# A nanobody against a Solimonas acyltransferase

The target, an acyltransferase from Solimonas (possibly one domain of it): MVDARDPDAGRTGLTPPATALYGHAEYTQTALKLITRTHLRLCLFSPELDRRVWGHPGLVELLRAFALRSAHAEIRILVHRPQRIAQASHRLVELARRLPSRIRIREVSEERRSFLEEYVIGDELAVLRKRRHDDAEAQWYDHAPMEARRLRRRFDALWDESLPARELAELRI

The starting nanobody, numbered sequentially rather than by an antibody scheme: QVQLQESGGGLVQAGGSLRLSCAASGNLASLIQMGWYRQAPGKEREFVAAILNDGDAMYADSVKGRFTISRDNAKNTVYLQMNSLKPEDTAVYYCASLLDGYWGQGTQVTVSS

Predicted starting complex, target first:
Amino acid sequence: MVDARDPDAGRTGLTPPATALYGHAEYTQTALKLITRTHLRLCLFSPELDRRVWGHPGLVELLRAFALRSAHAEIRILVHRPQRIAQASHRLVELARRLPSRIRIREVSEERRSFLEEYVIGDELAVLRKRRHDDAEAQWYDHAPMEARRLRRRFDALWDESLPARELAELRI
Amino acid sequence: QVQLQESGGGLVQAGGSLRLSCAASGNLASLIQMGWYRQAPGKEREFVAAILNDGDAMYADSVKGRFTISRDNAKNTVYLQMNSLKPEDTAVYYCASLLDGYWGQGTQVTVSS
């Protein structure tokens, strides 16, 4: 965790310290906090859309509530290999099929599968991230608009070049 | 294990107010998020409000400005203050802790025109 009270560096005084998280329980709890505080736009880069987190029944219900709470709420999701995700049922994928205008999933190009991180961005203010999606450790930025904007720009560039995840659009039981 | 029990529902005229309570049988402070959800007959359950254990609250657009969620951890109770009620607010209201999978039995709110 970086020191939130940097006494004299102007640029480091503008960046709050990350909160270090360890393990699935802390990560899932923090994802819930991020979603609860997000008002309009949630962006998720998650290579494998880890079912233990993003398929958790309570978290998926909260994502549904977020997506329906206003006409402008949206969720954008980038994944590596939708065919691997489609091999088993996934509660968030099922939700996206029911709410296709609000929850959209795209597949990154094969060249971009070298990006192994995971991150979630809430309203360009909050960031939850893992350096590698399969790490046990994560970093939570409760209020970090500069970091959120930088990651959002990266996310949007990938989003614009990515294709709909067609393998996830089919209804599965 | 935590059990949740709602109370305070009833019949009220449009424009009126009600306060719902959700009594928790365990340590409410240990529950990171508490929420209120509602379901009208023939409709899907919808989100109303949520409150985090640090007091931050979130509302559906349809109730923002009219409803206030609060929690009193010392009394193990979550509240929903509902003002300026409309017939559209008629539903069974449920208290829930989504990550922990706890749901109450529901309390009926009926708003007459």

All structures and binding effects here are computed predictions, not laboratory measurements.

## CDR2 and the CDR3 leucines

What does L52Y/D56I/Y59I/L99Y do? The binder's Leu52 rests against target Lys33, Thr36 and Arg37, and Asp56 forms a salt bridge with that arginine. Tyr59 grazes target Arg69, while Leu99 meets target Gln29, Leu32 and His56. The variant ranks far worse, with no reliable placement on the target. The larger tyrosines may crowd their sites.

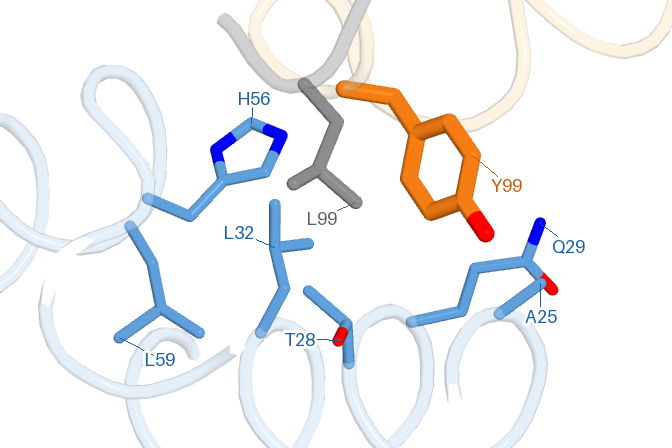
L99Y on the earlier pose near target Gln29, Leu32 and His56, with the old side chain gray, the new one orange and target residues blue. Only one of the repeated predictions is pictured each time, with dashes for its possible hydrogen bonds; a bond that most other predictions lack is treated as absent in the text.

How does L28I/I32E/M58A/L98F fare? The binder's Leu28 has no stable contact, Ile32 lies against target Gln29 and Lys33, Met58 against target Thr36 and Arg69, and Leu98 against target Gly58, Glu61 and Leu62. Predicted binding is greatly reduced, and the docking is uncertain. Glutamate and alanine both give up nonpolar surface, a possible cost.

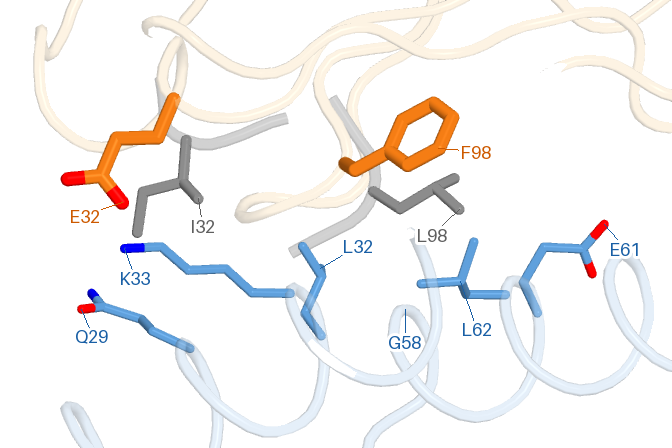
L98F and I32E on the earlier pose, near target Gln29, Lys33, Glu61 and Leu62.

What about L52N/D56E/Y59L/L99Y, at the same positions as the first step? Leu52 and Asp56 both contact target Arg37, Tyr59 skims target Arg69, and Leu99 reaches target Leu32. This comes out far behind in the prediction, without a dependable pose. Keeping a negative charge at 56 is evidently not enough to offset the other changes.

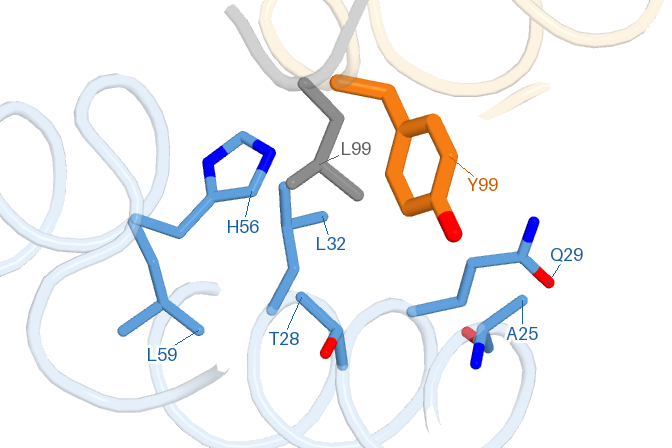
L99Y on the earlier pose, beside target Gln29, Leu32 and His56.

## Around the binder's Met58

Where does D56L/M58G/L98V lead? Asp56 pairs with target Arg37, Met58 covers target Thr36 and Arg69, and Leu98 sits by target Glu61 and Leu62. Predicted affinity is much lower, and no clear binding mode emerges. Glycine has no side chain and valine is shorter than leucine, so gaps may open.

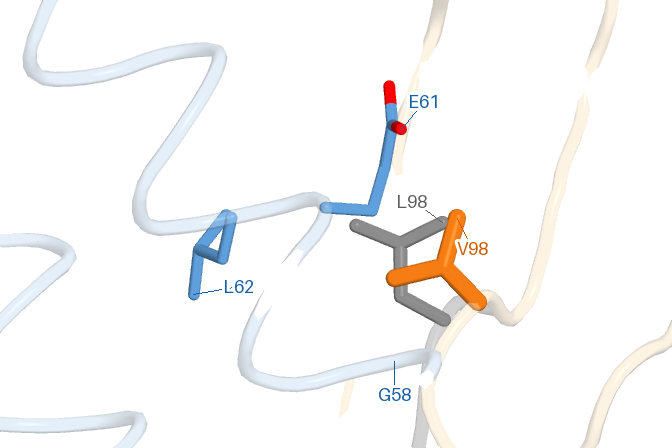
L98V beside target Gly58, Glu61 and Leu62.

How does M34I/D56R/M58A compare? The binder's Met34 has no lasting contact, whereas Asp56 holds target Arg37 and Met58 leans on target Thr36 and Arg69. It ranks far worse and cannot be placed with confidence. Arginine at 56 could repel the target's arginine, though shortening Met58 is also a suspect.

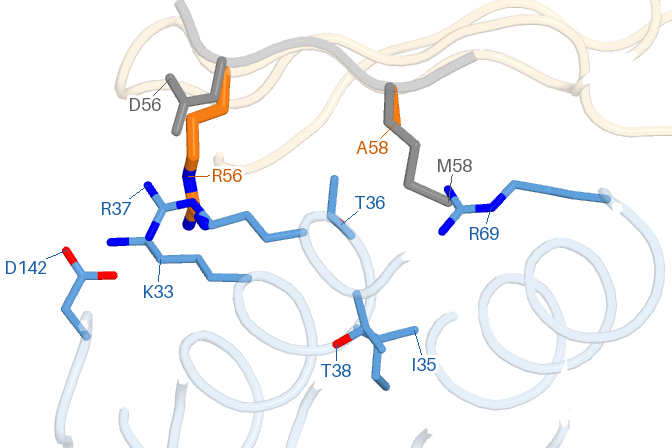
D56R and M58A on the earlier pose, near target Thr36, Arg37 and Arg69.

What happens with I32D/D56R/M58A/G101A? Ile32 touches target Gln29 and Lys33, Asp56 and Met58 flank target Thr36 and Arg37, and Gly101 has no regular partner. The set is expected to hurt badly, leaving the pose unresolved. It shares D56R/M58A with the previous step, which casts suspicion on that pair without separating them.

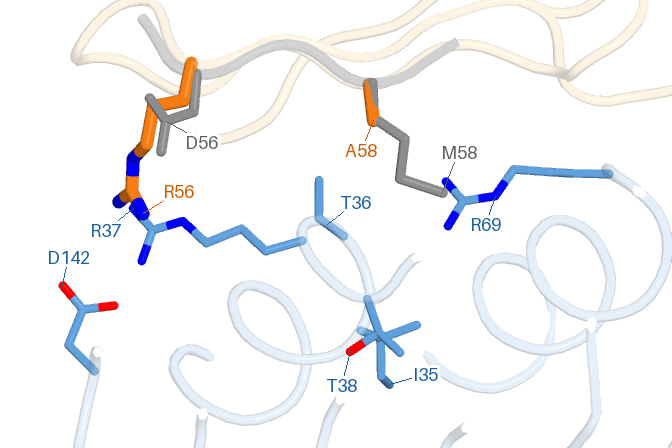
M58A and D56R on the earlier pose, by target Thr36, Arg37 and Arg69.

## CDR1 and the neighbouring loops

What comes of I32Y/Q33L/D56N? Ile32 contacts target Gln29 and Lys33, Gln33 lies against target Leu32 and hydrogen-bonds to target Thr36, and Asp56 bridges to target Arg37. Predicted binding is greatly improved, making this the best design so far.

Tyr32 now meets target Gln29 and Leu32, and Leu33 also rests on that leucine. Asn56 only brushes target Lys33, Thr36 and Arg37. The binder's Leu52 trades target Arg37 for Leu32, Asp54 gains a salt bridge to target Lys33, and framework Tyr37 hydrogen-bonds to target Glu61. The binder's Glu44 and Arg45 release target Arg64. Nonpolar cover for the target's Leu32 may explain the gain, but no single replacement can take the credit.

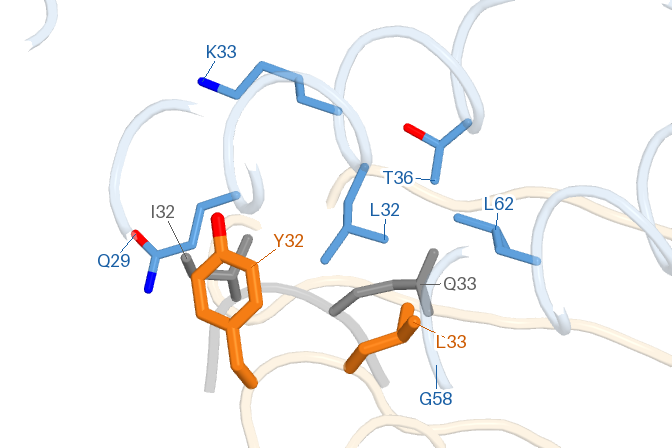
I32Y and Q33L beside target Gln29, Leu32, Lys33 and Thr36.

From this new base, what does Y32L/L33I/L52F/L99S bring? The binder's Tyr32, Leu33 and Leu52 all touch target Leu32, and Leu99 now sits against target His56 and Gly58. The variant falls far behind in the prediction, with no trustworthy docking. Three replacements stay hydrophobic, so shape may matter, although serine at 99 could also be responsible.

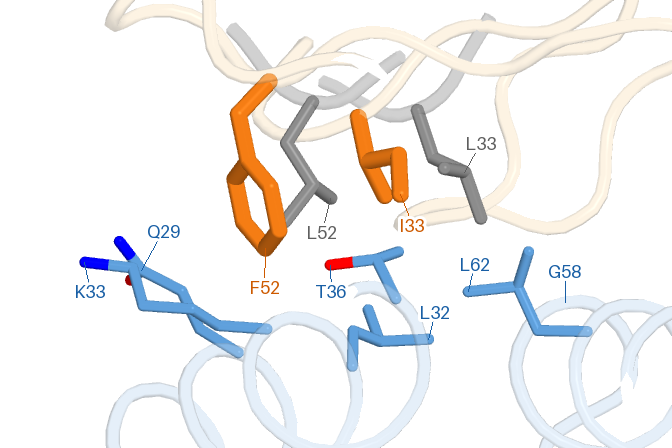
L52F and L33I near target Leu32, Lys33 and Thr36.

How is Y32F/D54N/L98Y/L99I received? Tyr32 meets target Gln29 and Leu32, Asp54 pairs with target Lys33, Leu98 skims target Gly58 and Glu61, and Leu99 contacts target His56 and Gly58. Predicted affinity is much lower and the pose is uncertain. Neutral asparagine cannot keep the salt bridge, one plausible cause.

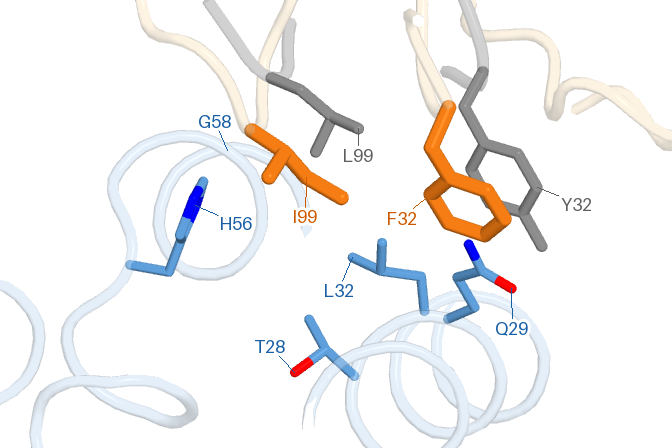
L99I and Y32F near target Gln29, Leu32, His56 and Gly58.

What is the effect of A50G/A57L/L99F? The binder's Ala50 grazes target Leu62, Ala57 grazes target Thr36, and Leu99 lies on target His56 and Gly58. This ranks worse. Gly50 loses contact and Leu57 still only brushes Thr36. Phe99 reaches target Leu32 and His56, with a backbone hydrogen bond to the latter, and Leu98 gains one to target Gly58. These added contacts do not explain the decline.

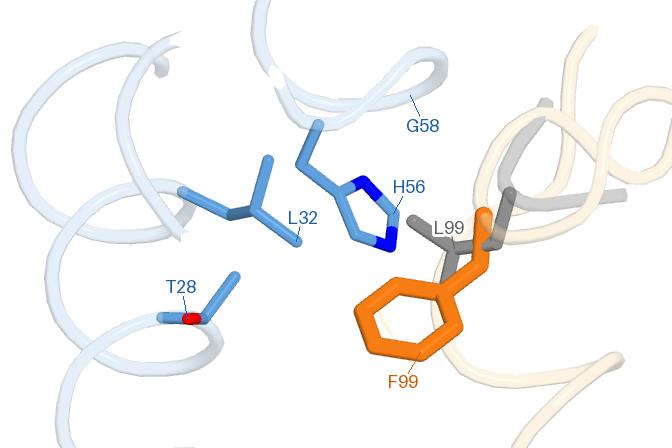
L99F beside target Leu32, His56 and Gly58.

## Around the binder's Leu52

What follows from L52Y/Y59W/L98V? Leu52 nestles against target Leu32, Lys33 and Thr36, while Tyr59 and Leu98 lightly touch target Arg69 and Glu61, respectively. Predicted binding is sharply reduced, with no settled pose. Leu52 is the most engaged of the three, and tyrosine may fit its space poorly.

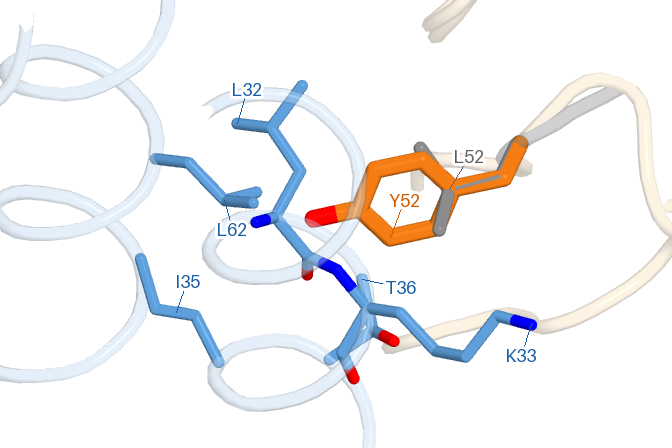
L52Y on the earlier pose, among target Leu32, Lys33 and Thr36.

And L52Y/N56D/Y59P? Leu52 and, more loosely, Asn56 face target Lys33 and Thr36, while Tyr59 skims target Arg69. The design ranks far worse and its placement is unclear. Restoring aspartate does not rescue a variant carrying Tyr52, and proline may also distort the strand at 59.

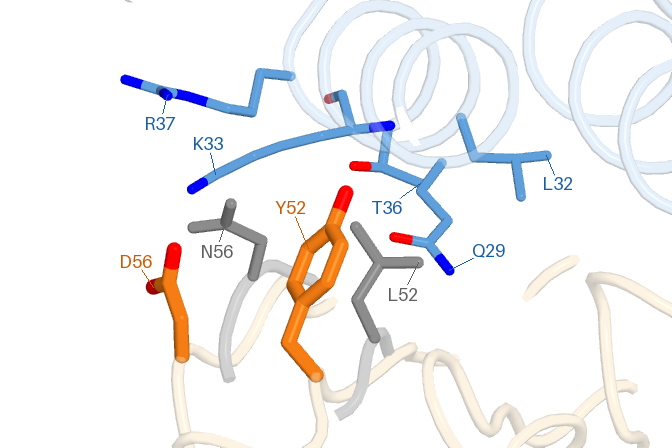
L52Y and N56D near target Leu32, Lys33, Thr36 and Arg37.

How does Y32N/L52Y/A57K perform? Tyr32 and Leu52 share target Leu32, and Ala57 just reaches target Thr36. These replacements are expected to hurt considerably, and no reliable complex appears. Tyr52 has now accompanied large losses with several different partners, suggesting a poor fit, though it is never tested alone.

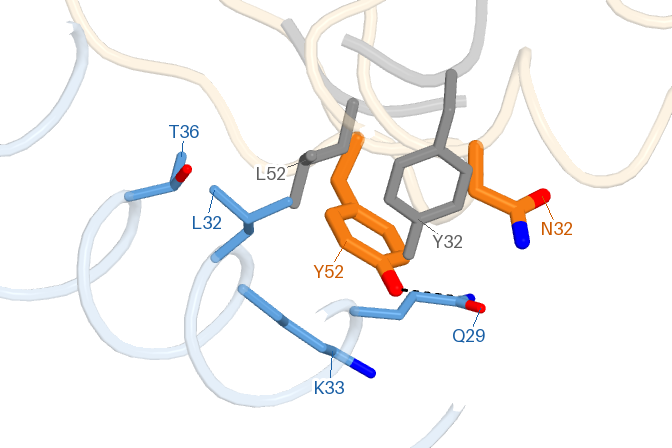
L52Y and Y32N by target Gln29, Leu32, Lys33 and Thr36.

## The three loops along the target's helices

What does Y32N/N56K/L98Y change? Tyr32 lies against target Gln29 and Leu32, Asn56 brushes target Lys33, Thr36 and Arg37, and Leu98 brushes target Gly58 and Glu61. It comes out far behind in the prediction, lacking a clear pose. Lysine brings positive charge to an already positive patch, and tyrosine may be too bulky at 98.

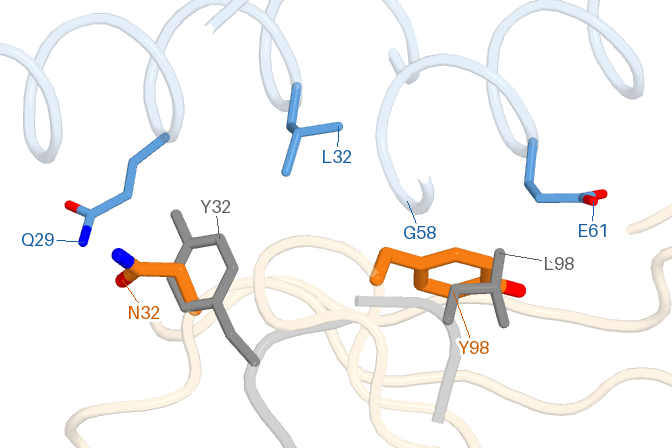
L98Y and Y32N near target Gln29, Leu32, Gly58 and Glu61.

Where does Y32E/L33F/N56S/L98V land? Tyr32 and Leu33 cover target Leu32, while Asn56 and Leu98 lightly touch target Thr36 and Glu61, respectively. Predicted affinity is far lower, and the docking is unreliable. A charge or a rigid ring beside the target's leucine could be at fault.

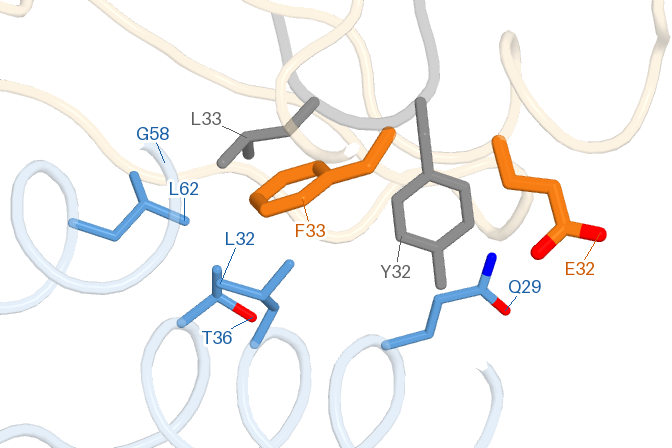
L33F and Y32E near target Gln29, Leu32 and Thr36.

How about A29S/Y32L/L52I/M58G? The binder's Ala29 has no steady partner, Tyr32 and Leu52 contact target Leu32, and Met58 now spans target Thr36, Leu62, Ala65 and Phe66. The variant ranks far worse, and the nanobody shifts.

Ser29 stays free, the binder's Leu32 moves to target Thr36, Ile52 meets target Leu62, and Gly58 merely skims target Pro57 and Glu61. Leu99 gains target Leu32, but the Tyr37 hydrogen bond and Asp54 salt bridge disappear. Methionine may have been anchoring the pose in that largely hydrophobic patch.

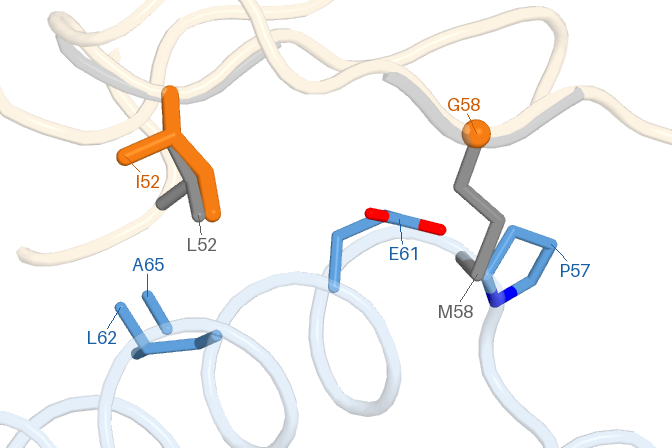
M58G and L52I with the old binder laid onto the new pose, near target Pro57, Glu61, Leu62 and Ala65.

What results from Y32T/N56S/L98I/L99A? Tyr32 contacts target Gln29 and Leu32, Asn56 grazes target Lys33, Thr36 and Arg37, Leu98 skims target Gly58 and Glu61, and Leu99 rests on target His56 and Gly58. Predicted binding is improved, and this becomes the best design so far.

Thr32 has no stable contact, while Ser56 and Ala99 touch only lightly. Ile98 sits against target Glu61 and Leu33 gains target Gly58, though Leu52 leaves target Thr36 and the binder's Asp61 leaves target Ser70. Smaller side chains may let the loops settle better, but the contacts do not clearly account for the gain.

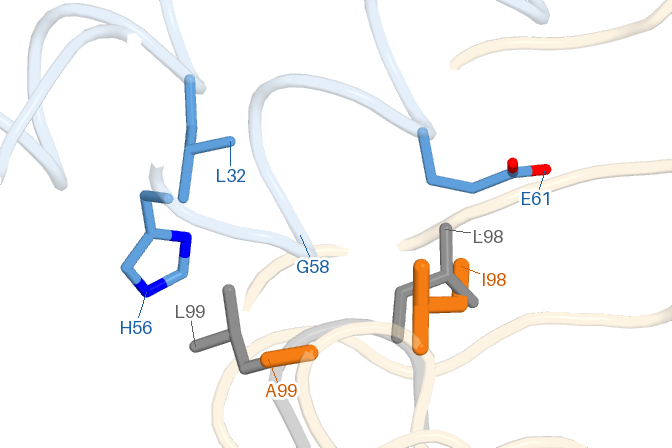
L99A and L98I beside target Leu32, His56, Gly58 and Glu61.

Building on that, what does L33F/N53H/S56N do? Leu33 lies against target Gly58, Asn53 brushes target Gln29, and Ser56 brushes target Lys33 and Thr36. The set is expected to hurt greatly and yields no dependable pose. Asn56 was tolerated earlier, so the new rings at 33 and 53 are likelier causes.

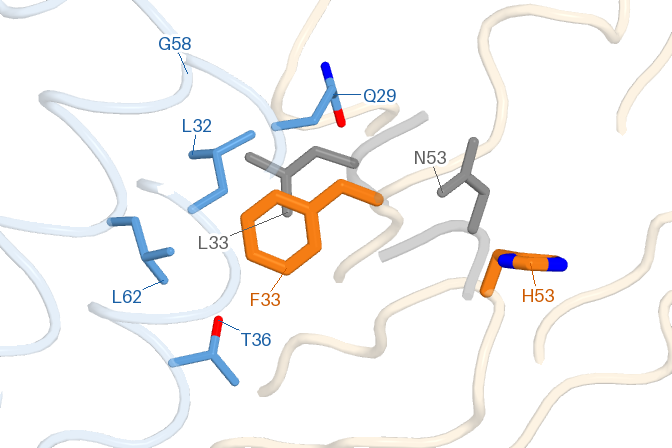
L33F and N53H near target Gln29, Leu32, Gly58 and Leu62.

## The whole interface

The overall best design carries I32T/Q33L/D56S/L98I/L99A, ranks far better than the start and has a confidently predicted interface.

Its sequence: QVQLQESGGGLVQAGGSLRLSCAASGNLASLTLMGWYRQAPGKEREFVAAILNDGSAMYADSVKGRFTISRDNAKNTVYLQMNSLKPEDTAVYYCASIADGYWGQGTQVTVSS

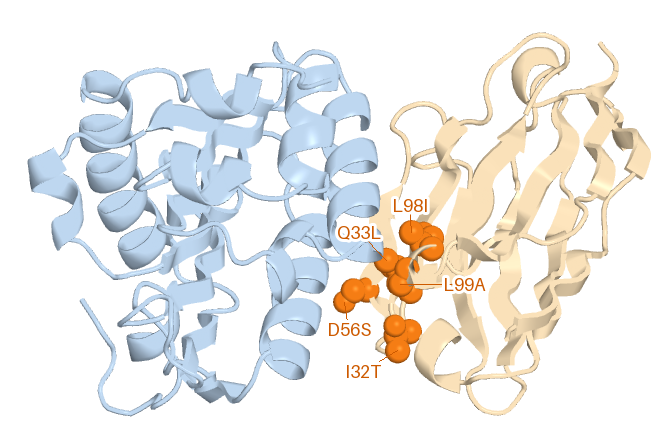
The final complex, with the target pale blue, the binder pale orange and side chains that differ from the start as orange spheres.

Against this target, the predictions favor aliphatic side chains on the helices. The binder's Met58 covers target Thr36, Leu62, Ala65 and Phe66, Leu52 meets target Leu32 and Lys33, Leu33 lies on target Gly58, and Ile98 on target Glu61. In the framework, Phe47 rests on target Ala65 and Asp61 on target Arg69. The favored polar links are acidic Asp54 to target Lys33 and the Tyr37 hydroxyl to target Glu61. Small, uncharged residues suffice at binder positions 32, 56 and 99.

The predictions argue against replacing Leu52, shortening Met58, placing aromatic rings at 33 or 98, or putting acids at 32 or positive charges at 56. Because every step combines replacements, these are patterns across variants rather than isolated effects.